Designing a minibinder against a putative pterin-4-alpha-carbinolamine dehydratase

How do you grip a surface where greasy side chains, charges and the exposed edge of a strand lie side by side? That is the problem at this site on a putative pterin-4-alpha-carbinolamine dehydratase from Chloroflexota. Every structure and every change in binding here is computed rather than measured.

The target: MSLLNKDCVKTRAETPKLQDTEIKELLKETPCWTISHETKIPHLIREFEFSDFASSLEFVNQVGVDSDKQDHHPKIVLEWGLVRVEWWTHSIGGLHINDFIMAFRCDRIYE

The starting binder, 66 residues long: MSAFDYYEFASLAEEYSRVELVFDAEEAKRDLAEARKDGYEAEIEPLPSGAFVVMVDPRNPKRRKQ

Predicted complex (target, then binder):
Amino acid sequence: MSLLNKDCVKTRAETPKLQDTEIKELLKETPCWTISHETKIPHLIREFEFSDFASSLEFVNQVGVDSDKQDHHPKIVLEWGLVRVEWWTHSIGGLHINDFIMAFRCDRIYE
Amino acid sequence: MSAFDYYEFASLAEEYSRVELVFDAEEAKRDLAEARKDGYEAEIEPLPSGAFVVMVDPRNPKRRKQ
Repeated sequence: MSLLNKDCVKTRAETPKLQDTEIKELLKETPCWTISHETKIPHLIREFEFSDFASSLEFVNQVGVDSDKQDHHPKIVLEWGLVRVEWWTHSIGGLHINDFIMAFRCDRIYE
Repeated sequence: MSAFDYYEFASLAEEYSRVELVFDAEEAKRDLAEARKDGYEAEIEPLPSGAFVVMVDPRNPKRRKQ
């Protein structure tokens, strides 16, 4: 399945979360991202490197604008030269294709 | 997230070694507690949008490490 040019879809509490086999296939489309199990709800995570602080803030702004347009928002952690972006879908208590769509879009923004 | 969230986030990022923006209150509270447990000075600020900013270790050389 290609994630290129995909938009997020509405989710509801009844929406099924992705199963492990589905996640494994989607990670092939976002190979720089990993799954973290540090919390009860797994997070899809990538760290992005930048040569200066201004570049990292510009990236955060672009991700934020896109998140507003797609109505799906990440956790963003900023340190000097490093941005960590984390996706999960709180309403369903797990990962959803929207998380991978947004991860792919972050990768495109970073390119 | 609104443009205000990103301006506030950016402003705080000039003062702190690490800033986090998240819409989940429980995630924010957990991250704050973990930073403090690790010995860092840390604060949390709710934003009008419903997001939270968690700020860790002000950019002060005397206070950057413990």

The binder's first helix lies against target F53, L57, V60 and L78. Its first strand pairs with the target's, V19 to L78 and L21 to I76, and the following loop and helix reach target H73, K75 and W88. A script chooses the substitutions, all in the binder, and we compare each variant with the baseline, the best design so far.

We begin with R18H and E27D, and predicted affinity is about unchanged. Strand residue H18 still lies against target V77 and E79, now hydrogen bonding to E79 and avoiding arginine's like charge near R84. In the second helix, the shorter D27 gives up target K75 and W88 for a hydrogen bond to H90. Gains and losses may cancel, and the baseline stays.

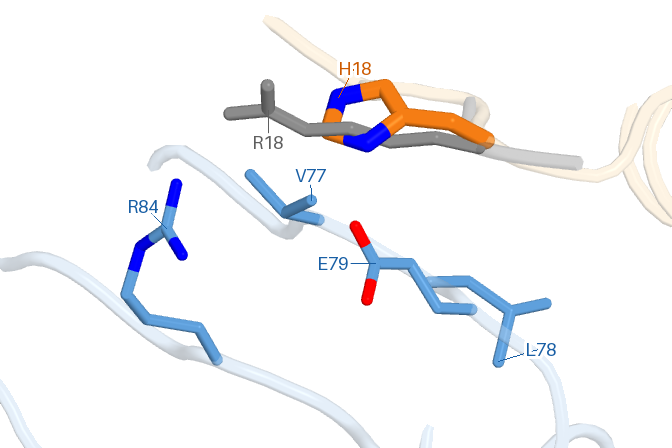
R18H beside target V77, L78, E79 and R84, with the old side chain gray, the new one orange and the target blue. Dashes in these pictures mark polar contacts in a single prediction; a bond that most other predictions lack is treated as absent in the text.

For F9H with R30I, the predicted binding outlook is strongly negative. F9, in the first helix, rests on target V60 and L78, whereas histidine makes no steady contact. R30, in the second helix, only grazes target T39, and isoleucine loses even that. A polar ring probably suits the greasy patch poorly, though either substitution could contribute.

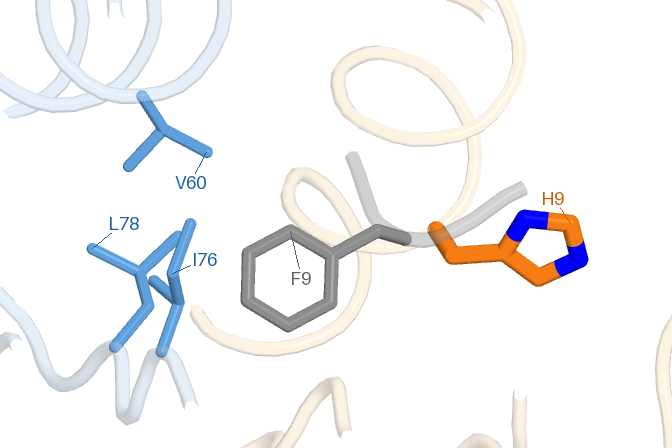
F9H with target V60, I76 and L78.

Relative to the baseline, F9W with R18Q is predicted to disfavor complex formation. Tryptophan keeps the contacts with target V60 and L78, and Q18 stays on V77 and E79, adding a hydrogen bond to E79. But binder V19 slips off target L78, perhaps crowded by the larger ring.

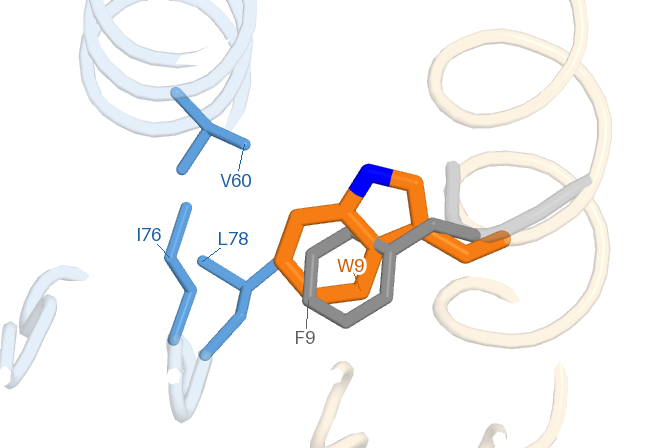
F9W with target V60, I76 and L78.

V19D with E27R is worth a look, because it sharply impairs predicted binding. The complex has no reliable arrangement, so we can reason only from the old contacts. Aspartate puts a charge where valine meets target L78, and arginine reverses the charge that pairs with target K75. Either could be costly.

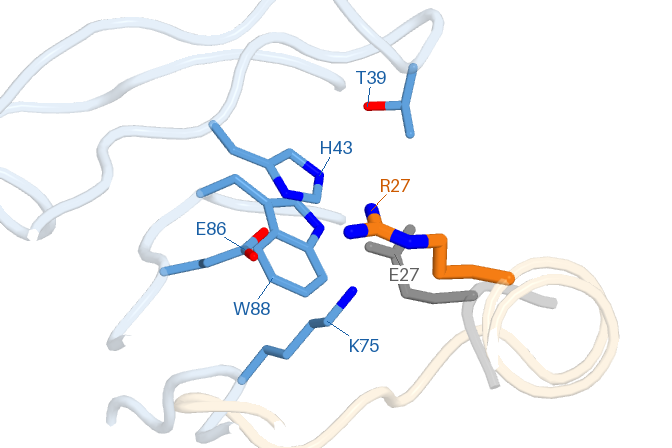
E27R laid onto the earlier design's pose, with target T39, H43, K75, E86 and W88.

After A10G and A13Y, both in the first helix, predicted affinity is greatly reduced. Glycine barely reaches target L57, on which alanine rests, and may loosen the helix. Tyrosine keeps target F53 and L78 and extends to E79 and W80, hydrogen bonding to the W80 backbone. Yet binder V19 again leaves L78, so the longer reach may come at a neighbor's expense.

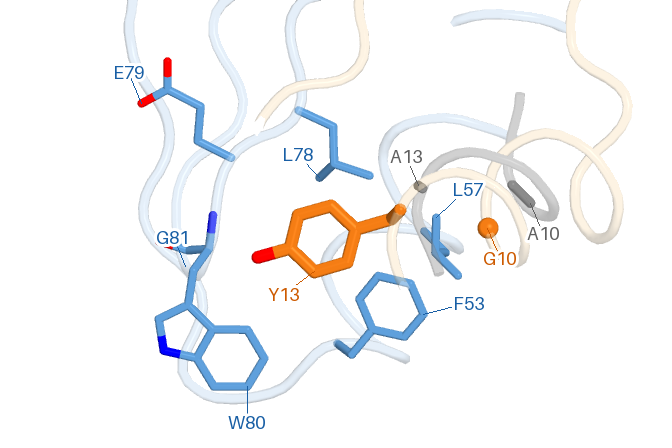
A13Y and A10G with target F53, L57, L78, E79 and W80.

Next come A13F and F23L, and the predicted outlook is strongly negative. F13 adds target E79 to alanine's contacts, while L23, in the loop, holds H73 as phenylalanine does. Binder V19 loses its packing on target L78, and E20 and E27 lose theirs on K75. An aromatic ring at 13 may wedge the surfaces apart.

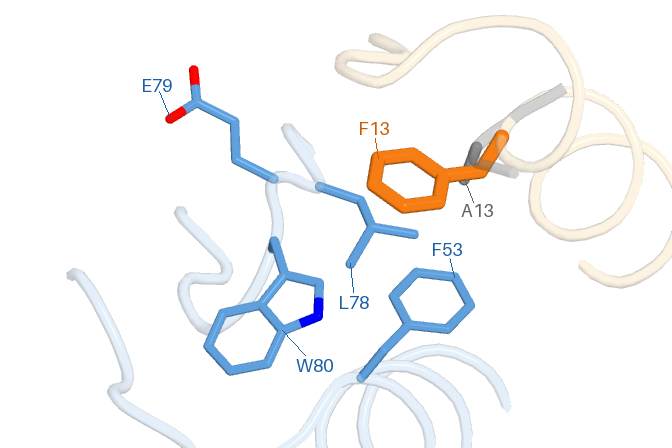
A13F with target F53, L78, E79 and W80.

Against the baseline, E20K with E27I is predicted to strongly disfavor the complex, and no dependable pose emerges. Both glutamates, on the strand and the second helix, form salt bridges with target K75. Removing them together and bringing in a positive charge plausibly leaves that lysine in hostile surroundings.

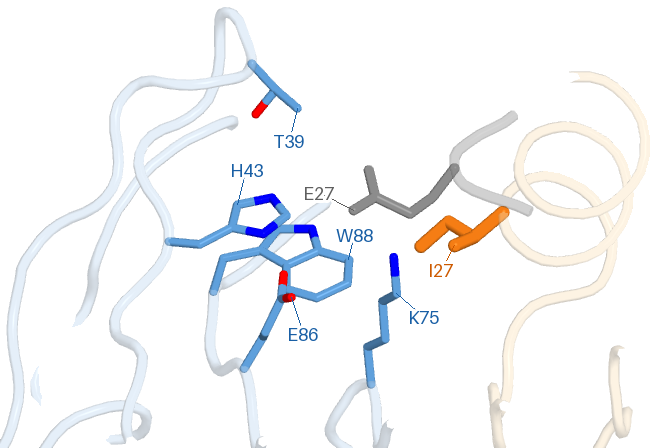
E27I with target T39, H43, K75, E86 and W88.

F23P with E27Q deserves a look, because it improves predicted binding. Proline trades target H73 for P74, K75 and W88, and may stiffen the loop. Glutamine keeps W88, losing the K75 salt bridge but also the like charge near target E86. Farther off, binder Y6 gains packing and a hydrogen bond with target D68, while M1 lets go of D68 and F9 of L78. We cannot divide the credit, and both substitutions enter the baseline.

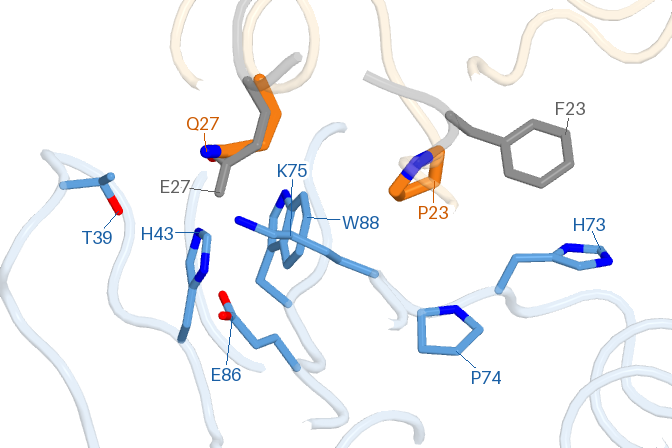
E27Q and F23P with target H73, P74, K75, E86 and W88.

With S17G and V19I in the strand, predicted affinity falls steeply. Serine and glycine alike only skim target L78 and E79. Isoleucine keeps the backbone hydrogen bond to L78 but loses valine's packing there, and binder Y6 loses its hydrogen bond to the target G64 backbone. The extra carbon may fit badly, or glycine may slacken the strand.

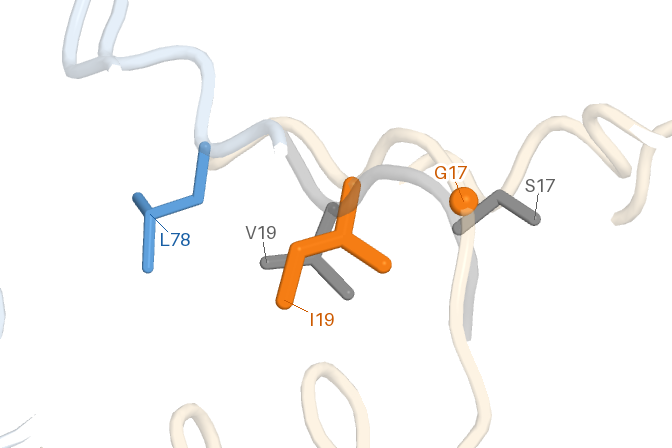
V19I and S17G with target L78.

For P23I with E26D, the binding forecast is strongly negative. Isoleucine touches only target H73, abandoning P74, K75 and W88. In the second helix, D26 loses glutamate's faint contact with target H90. Binder Y6 also loses its hydrogen bonds to target G64 and D68, suggesting that the loop helps seat the whole binder.

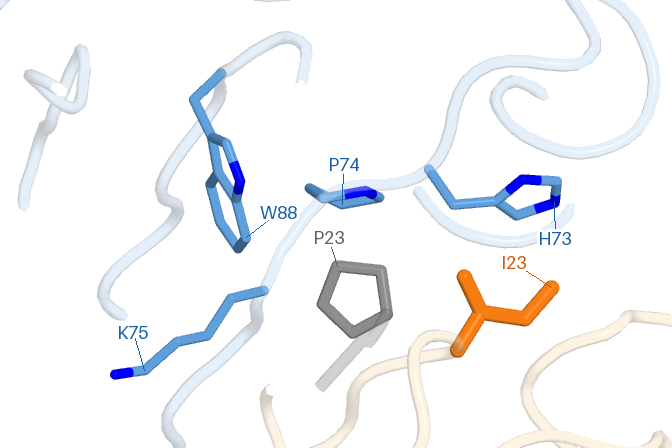
P23I with target H73, P74, K75 and W88.

Relative to the baseline, R18Q with D24Y is expected to weigh heavily against complex formation. Locally it looks attractive: Q18 hydrogen bonds to target E79, and Y24 settles onto W88 and H90, which the loop's aspartate only brushes. However, binder Y6 leaves target D68 and Y7 leaves L57. The binder may be shifting to accommodate the new ring.

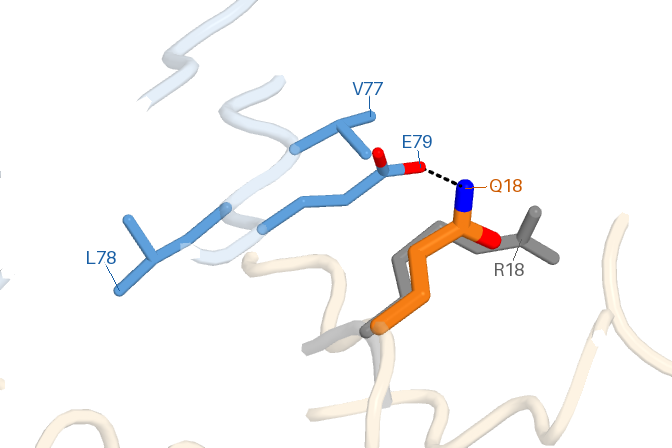
R18Q with target V77, L78 and E79.

A13I with E20L merits a look, because it improves modelled binding. Isoleucine covers target F53, L78 and E79, as phenylalanine did, but this time binder V19 stays on L78. Leucine surrenders the salt bridge with target K75 and keeps V77, a natural hydrophobic partner. Binder Y6 gains target V65, P23 gains H73, and R18 forms a salt bridge with E79. Moderate nonpolar bulk seems to fit, and we carry both substitutions forward without knowing which matters more.

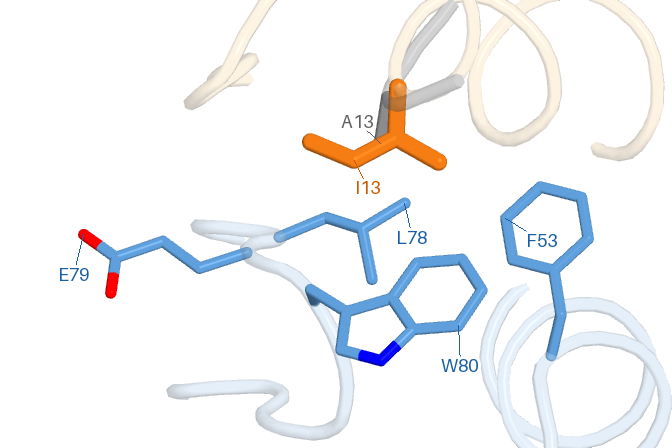
A13I with target F53, L78, E79 and W80.

After V19I and D38E, predicted affinity is much reduced. Position 38, in the second helix, has no steady target contact with either side chain. I19 again keeps its backbone bond but loses packing on target L78, while binder Y6 leaves V65 and D68. Suspicion falls mainly on the isoleucine.

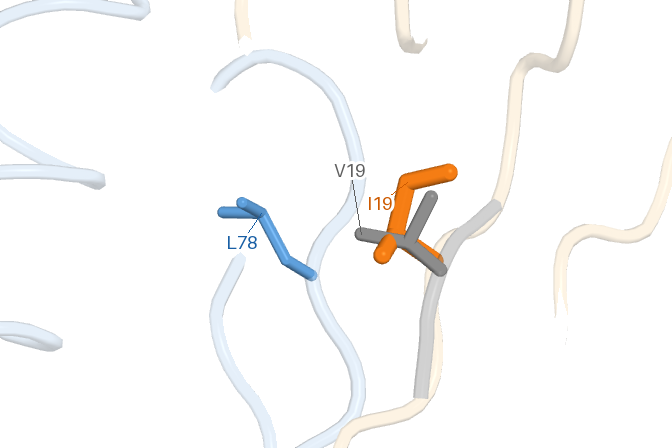
V19I with target L78.

For M1R with S2N, at the binder's N terminus, the computed outlook is strongly negative. Neither original residue holds the target, nor does arginine, and asparagine only grazes target D68. Those contacts don't explain the result, although nearby binder Y6 loses its hydrogen bonds to target G64 and D68.

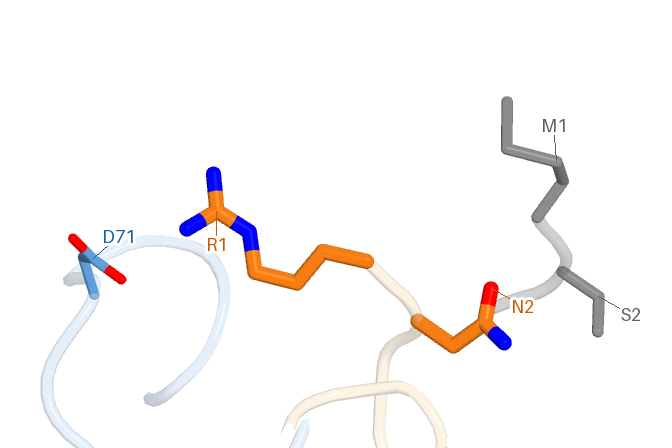
M1R and S2N beside target D71, with the old binder laid onto the new pose.

Compared with the baseline, M1R with F4Y is predicted to disfavor the complex strongly. Arginine now brushes target D68, and position 4, in the same loop, has no steady contact before or after. Binder Y6 again loses those hydrogen bonds, along with target V65. The terminus may influence how the first helix sits.

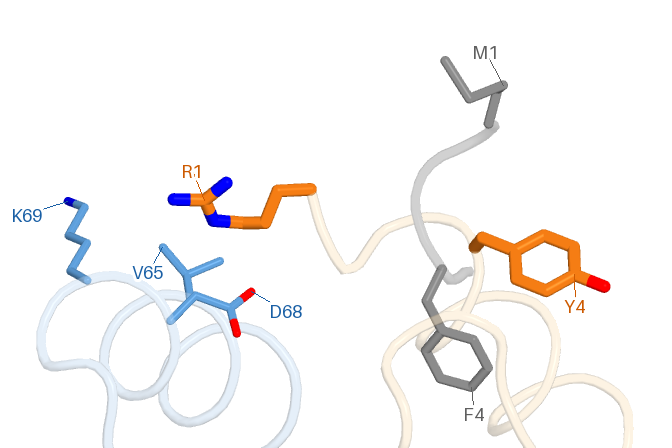
M1R and F4Y near target V65, D68 and K69, with the old binder laid onto the new pose.

F4Y with V19I is worth examining, because it greatly weakens predicted binding. Y4 stays clear of the target, I19 once more keeps its backbone bond without packing on target L78, and binder Y6 suffers the same losses. V19I never appears alone, but its consistent behavior suggests a tight space.

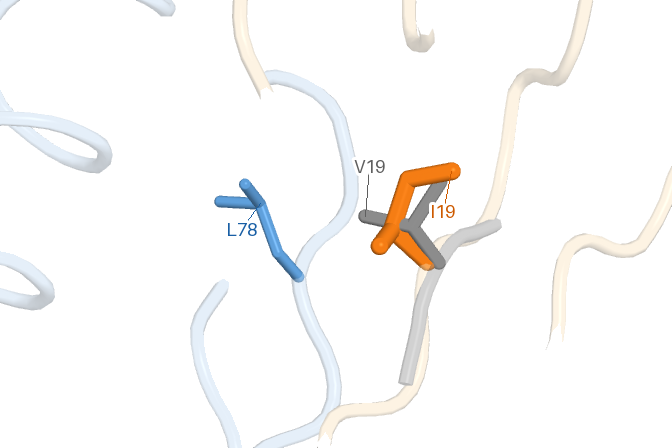
V19I with target L78.

The best design overall carries A13I, E20L, F23P and E27Q. It is predicted to bind far better than the start, with a confidently modelled interface.

Its sequence: MSAFDYYEFASLIEEYSRVLLVPDAEQAKRDLAEARKDGYEAEIEPLPSGAFVVMVDPRNPKRRKQ

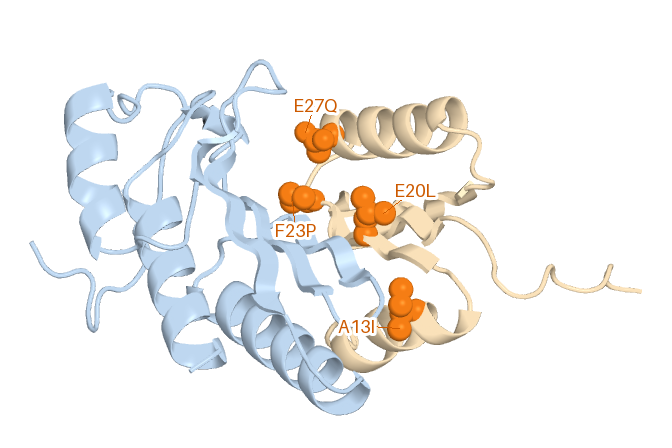
The final complex, with the target pale blue, the binder pale orange and the side chains that differ from the start as orange spheres.

So what does this target want? The predictions favor a binder strand paired through positions 19 and 21 with target L78 and I76, with valine at 19 and leucine at 20 against V77. On the first helix they favor nonpolar side chains of the right size: phenylalanine at 9 on target V60, alanine at 10 on L57 and V60, and isoleucine at 13 on F53 and L78. Binder Y6 appears to anchor that helix through hydrogen bonds to target G64 and D68, with Y7 bonding to E58. At the other end they favor proline at 23 and neutral, polar glutamine at 27 against target W88, while binder D31 pairs with target K75 and R18 with E79.

The predictions discourage aromatic bulk at 13, histidine or tryptophan at 9, a charge or a larger side chain at 19, positive charges facing target K75, and casual changes to the N terminus. Because substitutions come in pairs, each of these preferences is an inference. The broader lesson is that a new contact can cost an old one elsewhere, so judge a side chain by how the whole interface sits around it.